The target was a TlpA family protein disulfide reductase from Prevotellaceae, possibly a single domain of the full protein.

Target sequence: MNRLIIFVWAIAFSFAVNAQTKQFTDSIVVGDIAPEVISKDTLGVEYKLSDYRGHWVLLDFWASWCGDCRREIPTVKAIAKEYPELVIYGYSLDRTAEAWRNALRKYSLSWVNVSDVKGWSHSAPPFGIRWIPTTFLIDPSGVVRAVALNETDLKTQVDSILKNK

The starting design was a 78-residue minibinder.

Starting binder sequence: FDKLLLEIANADNPSLRQLRRFFRKKARRARRLIKKKSPEVRRQGRKLLRRAERMARRDPVKGINPVMWVIDQLEATQ

Co-folded model of the target and the binder:
């Protein structure tokens, strides 16, 4: 069967799960190598997730319209302050560039923040996420060590892994 | 241009009324997209949308997440 036809059909069935493109929608779990992310910030500067090998990375999928994501921001800022060597790599799932830019300014998000402004279509499918916020704590070898879906779980897991390191 | 999205994104604490209006607008868009799909995609789309609607009745913030995901999946299939 043609791979493109299977991919289009499987996307249509992704709501039911068990499609042949399930490898693109399977959730990333602890122990997996984080998929590559390459995208640009609001100034057009490109950032590759893989350029941060050698560092702990917090990959943060969020969007300006997401109330739970906005509530998590103070926790992410506190983590950034407590663990200054942790790289934070934000990926916005906004489809409206103005909303994305406004949120970055409003919340003073100073860490790496990128988006293709295409929603969930490009970088999110390899991670298999259907919900935001979703954060991945990635070790210096590129291995996922934690997956968090809310701010309390995020803080607990980051502390458990990084405290005293 | 999504004026209501910008209202939600720009507000410090969007009201329940604003959040419910935003959800309803997105749910209507999802329903329109679903109608254009094959019978199997329509069945699955309606199932997922009903789940998002149930979540939104309890908390509109929780319903917005899945309805935005559903819209993106439907638009990706064109």
């Amino acid at each position: 069967m043609n791979r493109l036809i299977i991919f289009v059909w499987a996307i249509a069935f992704s709501f039911a799960v068990n499609a042949q493109t399930k490898q693109f929608t399977d959730s990333i779990v602890v122990g997996d190598i984080a998929p590559e992310v390459i995208s640009k910030d609001t100034l057009g500067v490109e950032y590759k997730l893989s350029d941060y090998r050698g560092h702990w990375v917090l990959l943060d999928f969020w969007a300006s319209w997401c109330g739970d994501c906005r509530r998590e921001i103070p926790t992410v800022k506190a983590i950034a302050k407590e663990y200054p060597e942790l790289v934070i790599y934000g990926y916005s799932l906004d489809r409206t560039a103005e909303a994305w830019r406004n949120a970055l300014r409003k919340y003073s998000l100073s860490w790496v923040n990128v988006s293709d402004v295409k929603g969930w279509s490009h970088s999110a499918p390899p991670f298999g996420i259907r919900w935001i916020p979703t954060t991945f704590l990635i070790d210096p070898s590129g291995v996922v060590r934690a997956v968090a879906l809310n701010e309390t779980d995020l803080k607990t897991q980051v502390d458990s892994i990084l405290k005293n390191k | 241009f999504d004026k209501l999205l910008l209202e939600i994104a720009n507000a410090d604490n969007p009201s329940l009324r604003q959040l419910r209006r935003f959800f309803r607008k997105k749910a209507r868009r999802a329903r329109r997209l679903i109608k254009k799909k094959s019978p199997e995609v329509r069945r699955q789309g309606r199932k997922l949308l009903r789940r998002a609607e149930r979540m939104a009745r309890r908390d509109p913030v929780k319903g917005i997440n899945p309805v935005m995901w559903v819209i993106d999946q439907l638009e990706a299939t064109q």

The site combined loops bearing the target's W65, R95, W120 and W131 with helical residues such as D68, E98 and K106. The binder approached it mainly through helices 1 and 4. All structures and effects on binding were computed, with outcomes judged from the predicted interface rather than measured. Each mutant was compared with its parent, the best design up to that point.

## Mutant 1: K62Q

With K62Q, the binder was predicted to bind less strongly. In helix 4, K62 had formed a salt bridge with the target's D68 and rested against its W131, despite the like charge of R71 nearby. Glutamine kept the tryptophan contact but could not pair charges. The binder's M55 and N65 also lost their packing against the target's W131 and I132, respectively. The salt bridge apparently outweighed any repulsion.

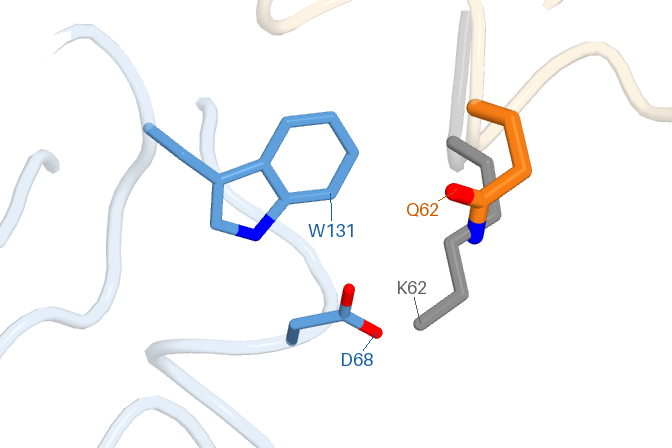
K62Q beside the target's D68 and W131, with the old side chain in gray, the new one in orange and target residues in blue. Dashes in these pictures mark polar contacts in a single prediction; the discussion ignores those that don't recur across predictions.

## Mutant 2: M68Y

The M68Y mutation greatly worsened predicted binding. The helix 4 methionine had lain against the target's W65, and with tyrosine no reliable complex emerged. A flexible side chain can mold itself to an indole ring, whereas the rigid, bulkier tyrosine probably could not fit.

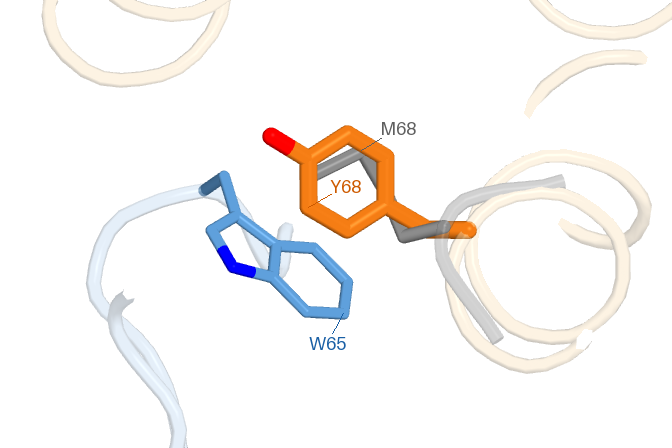
M68Y with the target's W65.

## Mutant 3: K62V

When K62V was modeled, it appeared to impair binding. Valine lost the salt bridge to the target's D68 and only grazed W131. The binder's M55 and P66 also lost their hold on W131, and N65 its packing against the target's I132. A short, branched side chain seemed to lack both the reach and the charge of lysine.

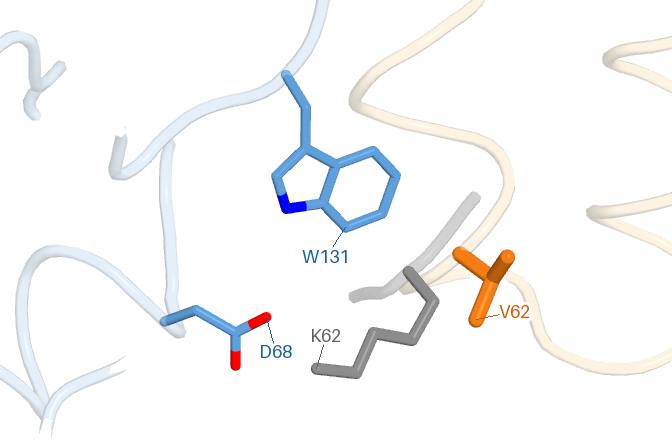
K62V with the target's D68 and W131.

## Mutant 4: N10H/Q44Y/K62F

The N10H/Q44Y/K62F mutant was predicted to be a far looser binder than the parent, and could not be placed on the target with confidence. N10 in helix 1 had made a backbone hydrogen bond to the target's K106, while Q44 in helix 3 had no persistent contact. Removing the charge of K62 again was a plausible contributor, but the three effects could not be separated.

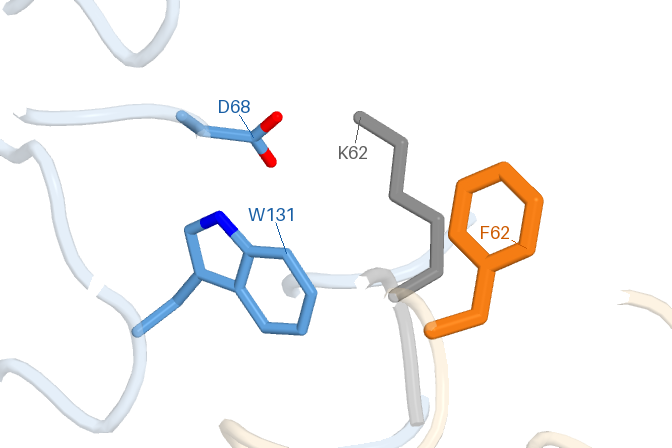
K62F with the target's D68 and W131.

## Mutant 5: W69E

Predicted binding was severely impaired in the W69E mutant. The helix 4 tryptophan had nestled against the target's W120 and R130, and its replacement left no dependable binding arrangement. Although glutamate can pair with arginine, the broad aromatic surface was probably what this spot required.

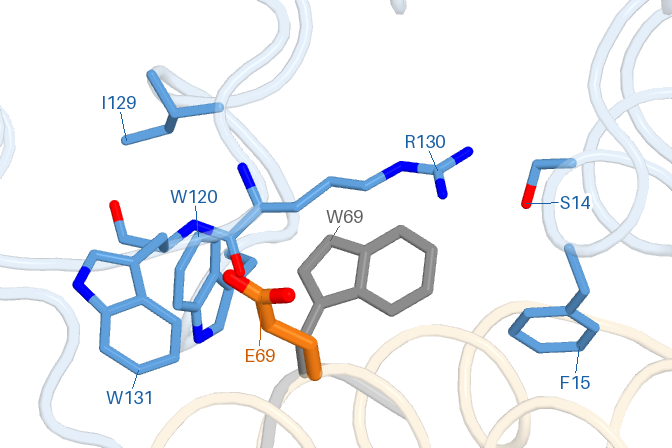
W69E, laid onto the parent's pose, with the target's S14, F15, W120, I129, R130 and W131.

## Mutant 6: L6E

L6E was examined next, and computed binding was diminished. In helix 1, L6 had rested on the target's E98 and A99, whereas the mutant's placement was uncertain. Glutamate presumably gave up hydrophobic contact while bringing a negative charge close to E98.

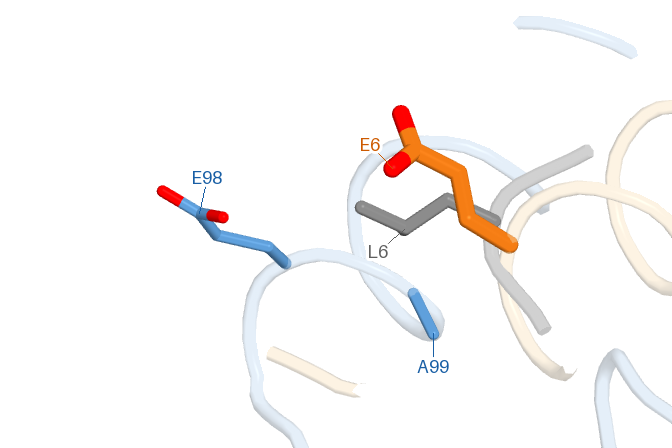
L6E with the target's E98 and A99.

## Mutant 7: E75D

Given E75D, the binder was expected to bind more strongly, and this mutant became the parent. E75 in helix 4 had formed a salt bridge with the target's R95. The shorter aspartate made no lasting contact in this model, the binder shifted, and its N65 lost packing against the target's I132. These contacts did not explain the gain.

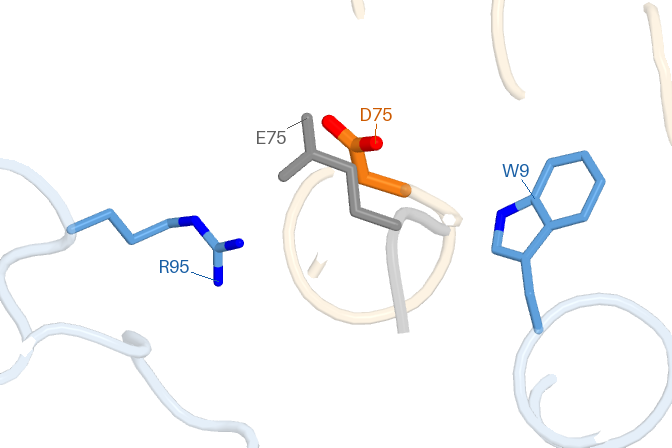
E75D with the target's W9 and R95.

## Mutant 8: D2E

The D2E mutation sharply worsened predicted binding and left no trustworthy model of the complex. D2, early in helix 1, had made no regular contact with the target, so the contacts offered no reason why one extra methylene group should matter so much.

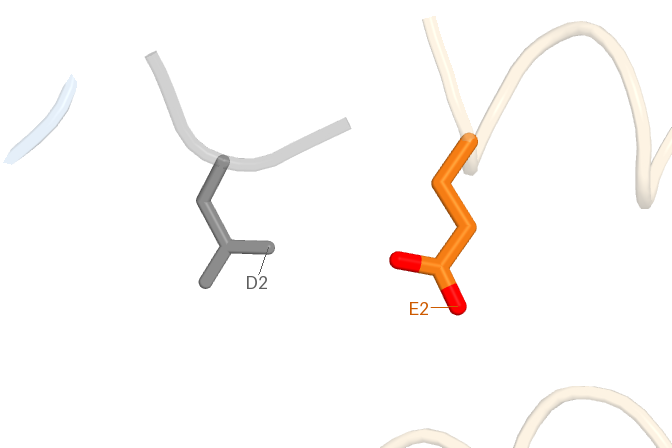
D2E, laid onto the parent's pose, with no target residue close enough to be drawn.

## Mutant 9: Q73P

In the model, Q73P appeared to impair binding greatly. Q73 had touched the target's F13 in the parent, and the mutant had no well-defined position on the target. Proline lacks the amide hydrogen needed within a helix, so it probably distorted helix 4, which carried much of the interface.

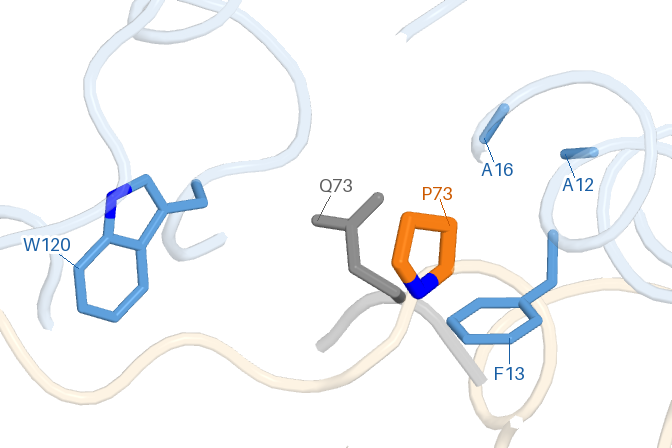
Q73P, laid onto the parent's pose, with the target's A12, F13, A16 and W120.

## Mutant 10: K26L

K26L gave a binder predicted to be tighter than the parent, and was carried forward alongside E75D. Neither side chain at this helix 2 position consistently touched the target, but the binder repositioned. Its F1 and L5 gained contact with the target's R95, and I8 replaced L5 against the target's W65, while N10 lost hydrogen bonds to the target's N102 and K106. Any benefit was presumably indirect, perhaps through altered packing among the binder's helices.

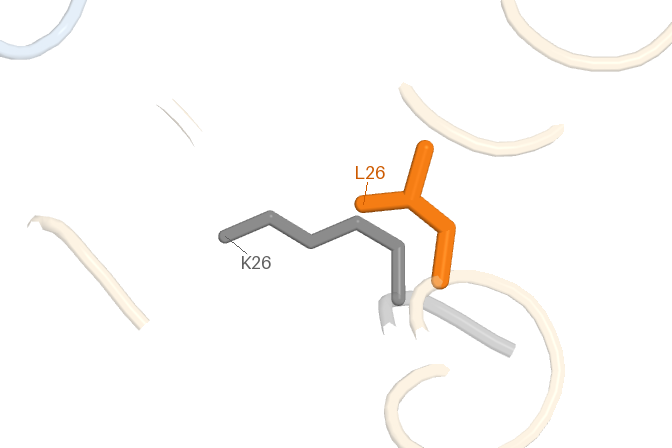
K26L, with no target residue close enough to be drawn.

## Mutant 11: R43K

Predicted binding was essentially unchanged in the R43K mutant, so the parent was retained. The exchange preserved a positive charge at a helix 3 position that did not engage the target. The binder's P66 lost contact with the target's W131 at little apparent cost.

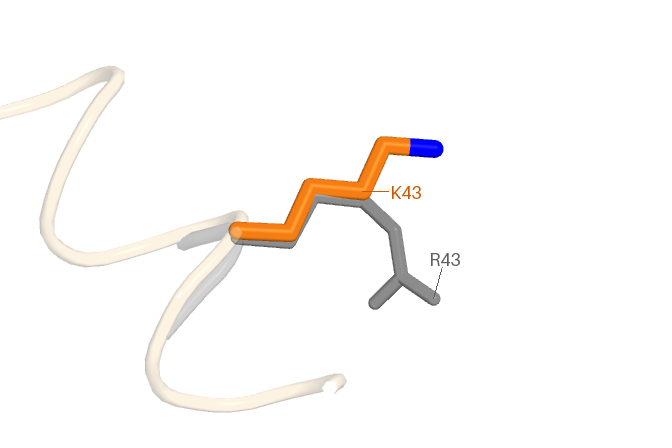
R43K, with the parent laid onto the mutant's pose and no target residue close enough to be drawn.

## Mutant 12: D12N/K62E/D75E

The combination D12N/K62E/D75E diminished computed binding. At loop position 12, a salt bridge to the target's K106 became a hydrogen bond. E62 still touched the target's W131 but lost the bridge to D68, whose charge it now shared. Position 75 paired with the target's R95 both as the parent's aspartate and as glutamate, while the binder's L5 lost contact with that arginine. The lost salt bridges were plausible causes, though neither was isolated here.

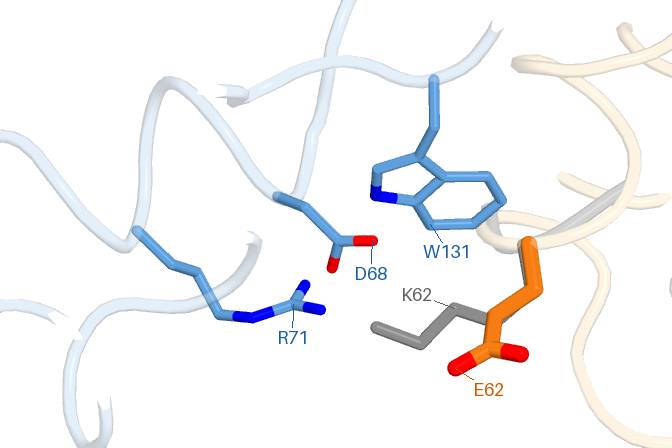
K62E with the target's D68, R71 and W131.

## Mutant 13: M55R

With M55R, the binder was expected to bind about as strongly, and the parent stayed. M55 in helix 3 had leaned on the target's W131, which arginine merely brushed. The binder's V41 meanwhile gained contact with the target's F13. Either the methionine contributed little or the new contact compensated.

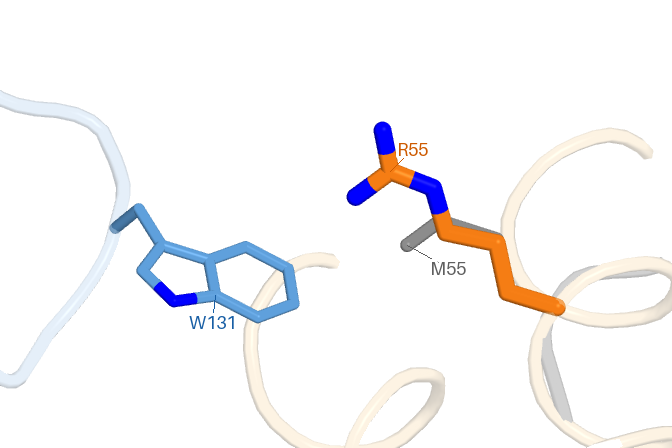
M55R with the target's W131, the parent laid onto the mutant's pose.

## Mutant 14: D72E

The D72E mutation left predicted binding much the same and was not kept. Both helix 4 acids formed a salt bridge with the target's R95 and a hydrogen bond to the backbone of W120. Glutamate added contact with the target's G119 and a backbone hydrogen bond to S121. As the binder shifted, its D2 reached the target's R95 and T96, and L5 returned to the target's W65. The extra contacts brought no evident gain, suggesting that the interactions common to both acids mattered most.

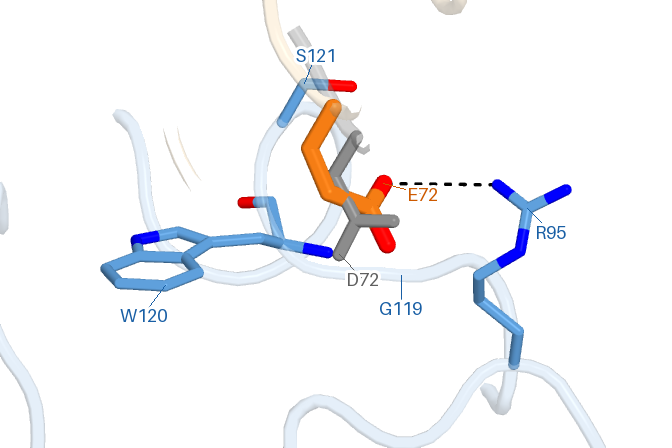
D72E with the target's R95, G119, W120 and S121.

## Mutant 15: D2E/E53K/P66M

When modeled together, D2E/E53K/P66M appeared to enhance binding, and all three were kept. Position 2 only skimmed the target's R95 and T96 before and after, and position 53 in helix 3 remained out of steady contact. P66 had rested on the target's W131, whereas methionine lightly touched both Q20 and W131. The binder's L5 and K62 lost packing against the target's R95 and D68, respectively, although the K62 salt bridge survived.

The contacts did not account for the improvement. Removing a proline might have eased helix 4, but no mutation could be credited alone. D2E had been strongly unfavorable in an earlier parent, so its effect apparently depended on the surrounding sequence.

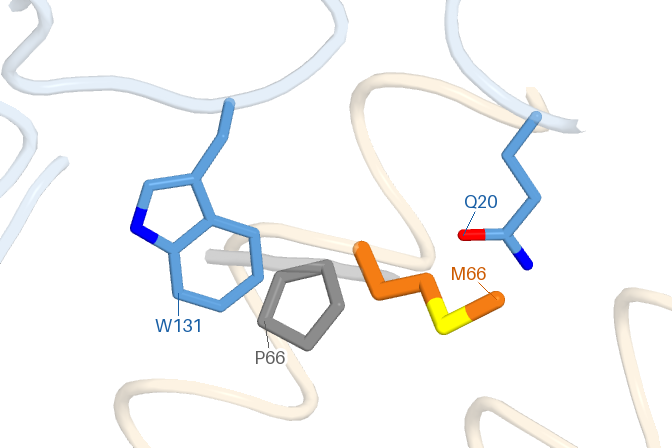
P66M with the target's Q20 and W131.

## The final design

The best design carried D2E/K26L/E53K/P66M/E75D. It had a confidently modeled interface and was predicted to bind far better than the starting design.

Final binder sequence: FEKLLLEIANADNPSLRQLRRFFRKLARRARRLIKKKSPEVRRQGRKLLRRAKRMARRDPVKGINMVMWVIDQLDATQ

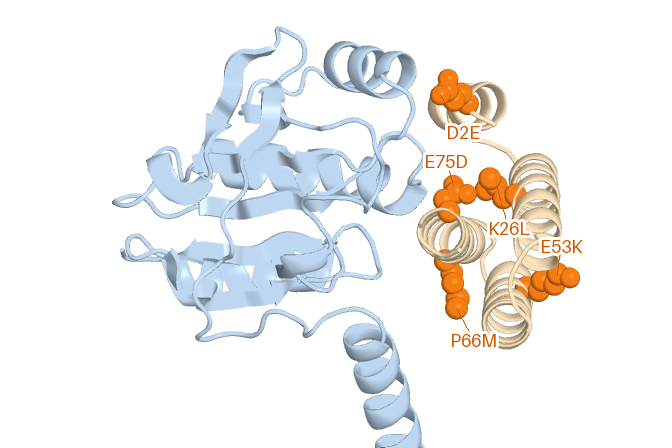
The final complex, with the target in pale blue, the binder in pale orange and side chains that differ from the start as orange spheres.

The predictions favored a helix 4 that covered the target's exposed tryptophans. They preferred a large aromatic at binder position 69 against the target's W120 and R130, and a flexible methionine at 68 against W65. The binder's I8 and I64 also covered W65, while its N65 lay against the target's W131 and hydrogen-bonded to the backbone of I132. In helix 1, leucine at position 6 suited the target's E98 and A99.

Complementary charges framed this core: lysine at binder position 62 for the target's D68, either acid at 72 and preferably aspartate at 75 for R95, and, less certainly, aspartate at 12 for K106. The predictions argued against removing the charge at 62, placing glutamate at 6 or 69, substituting tyrosine at 68, or introducing proline at 73. The gains came from peripheral changes that left the central side chains intact.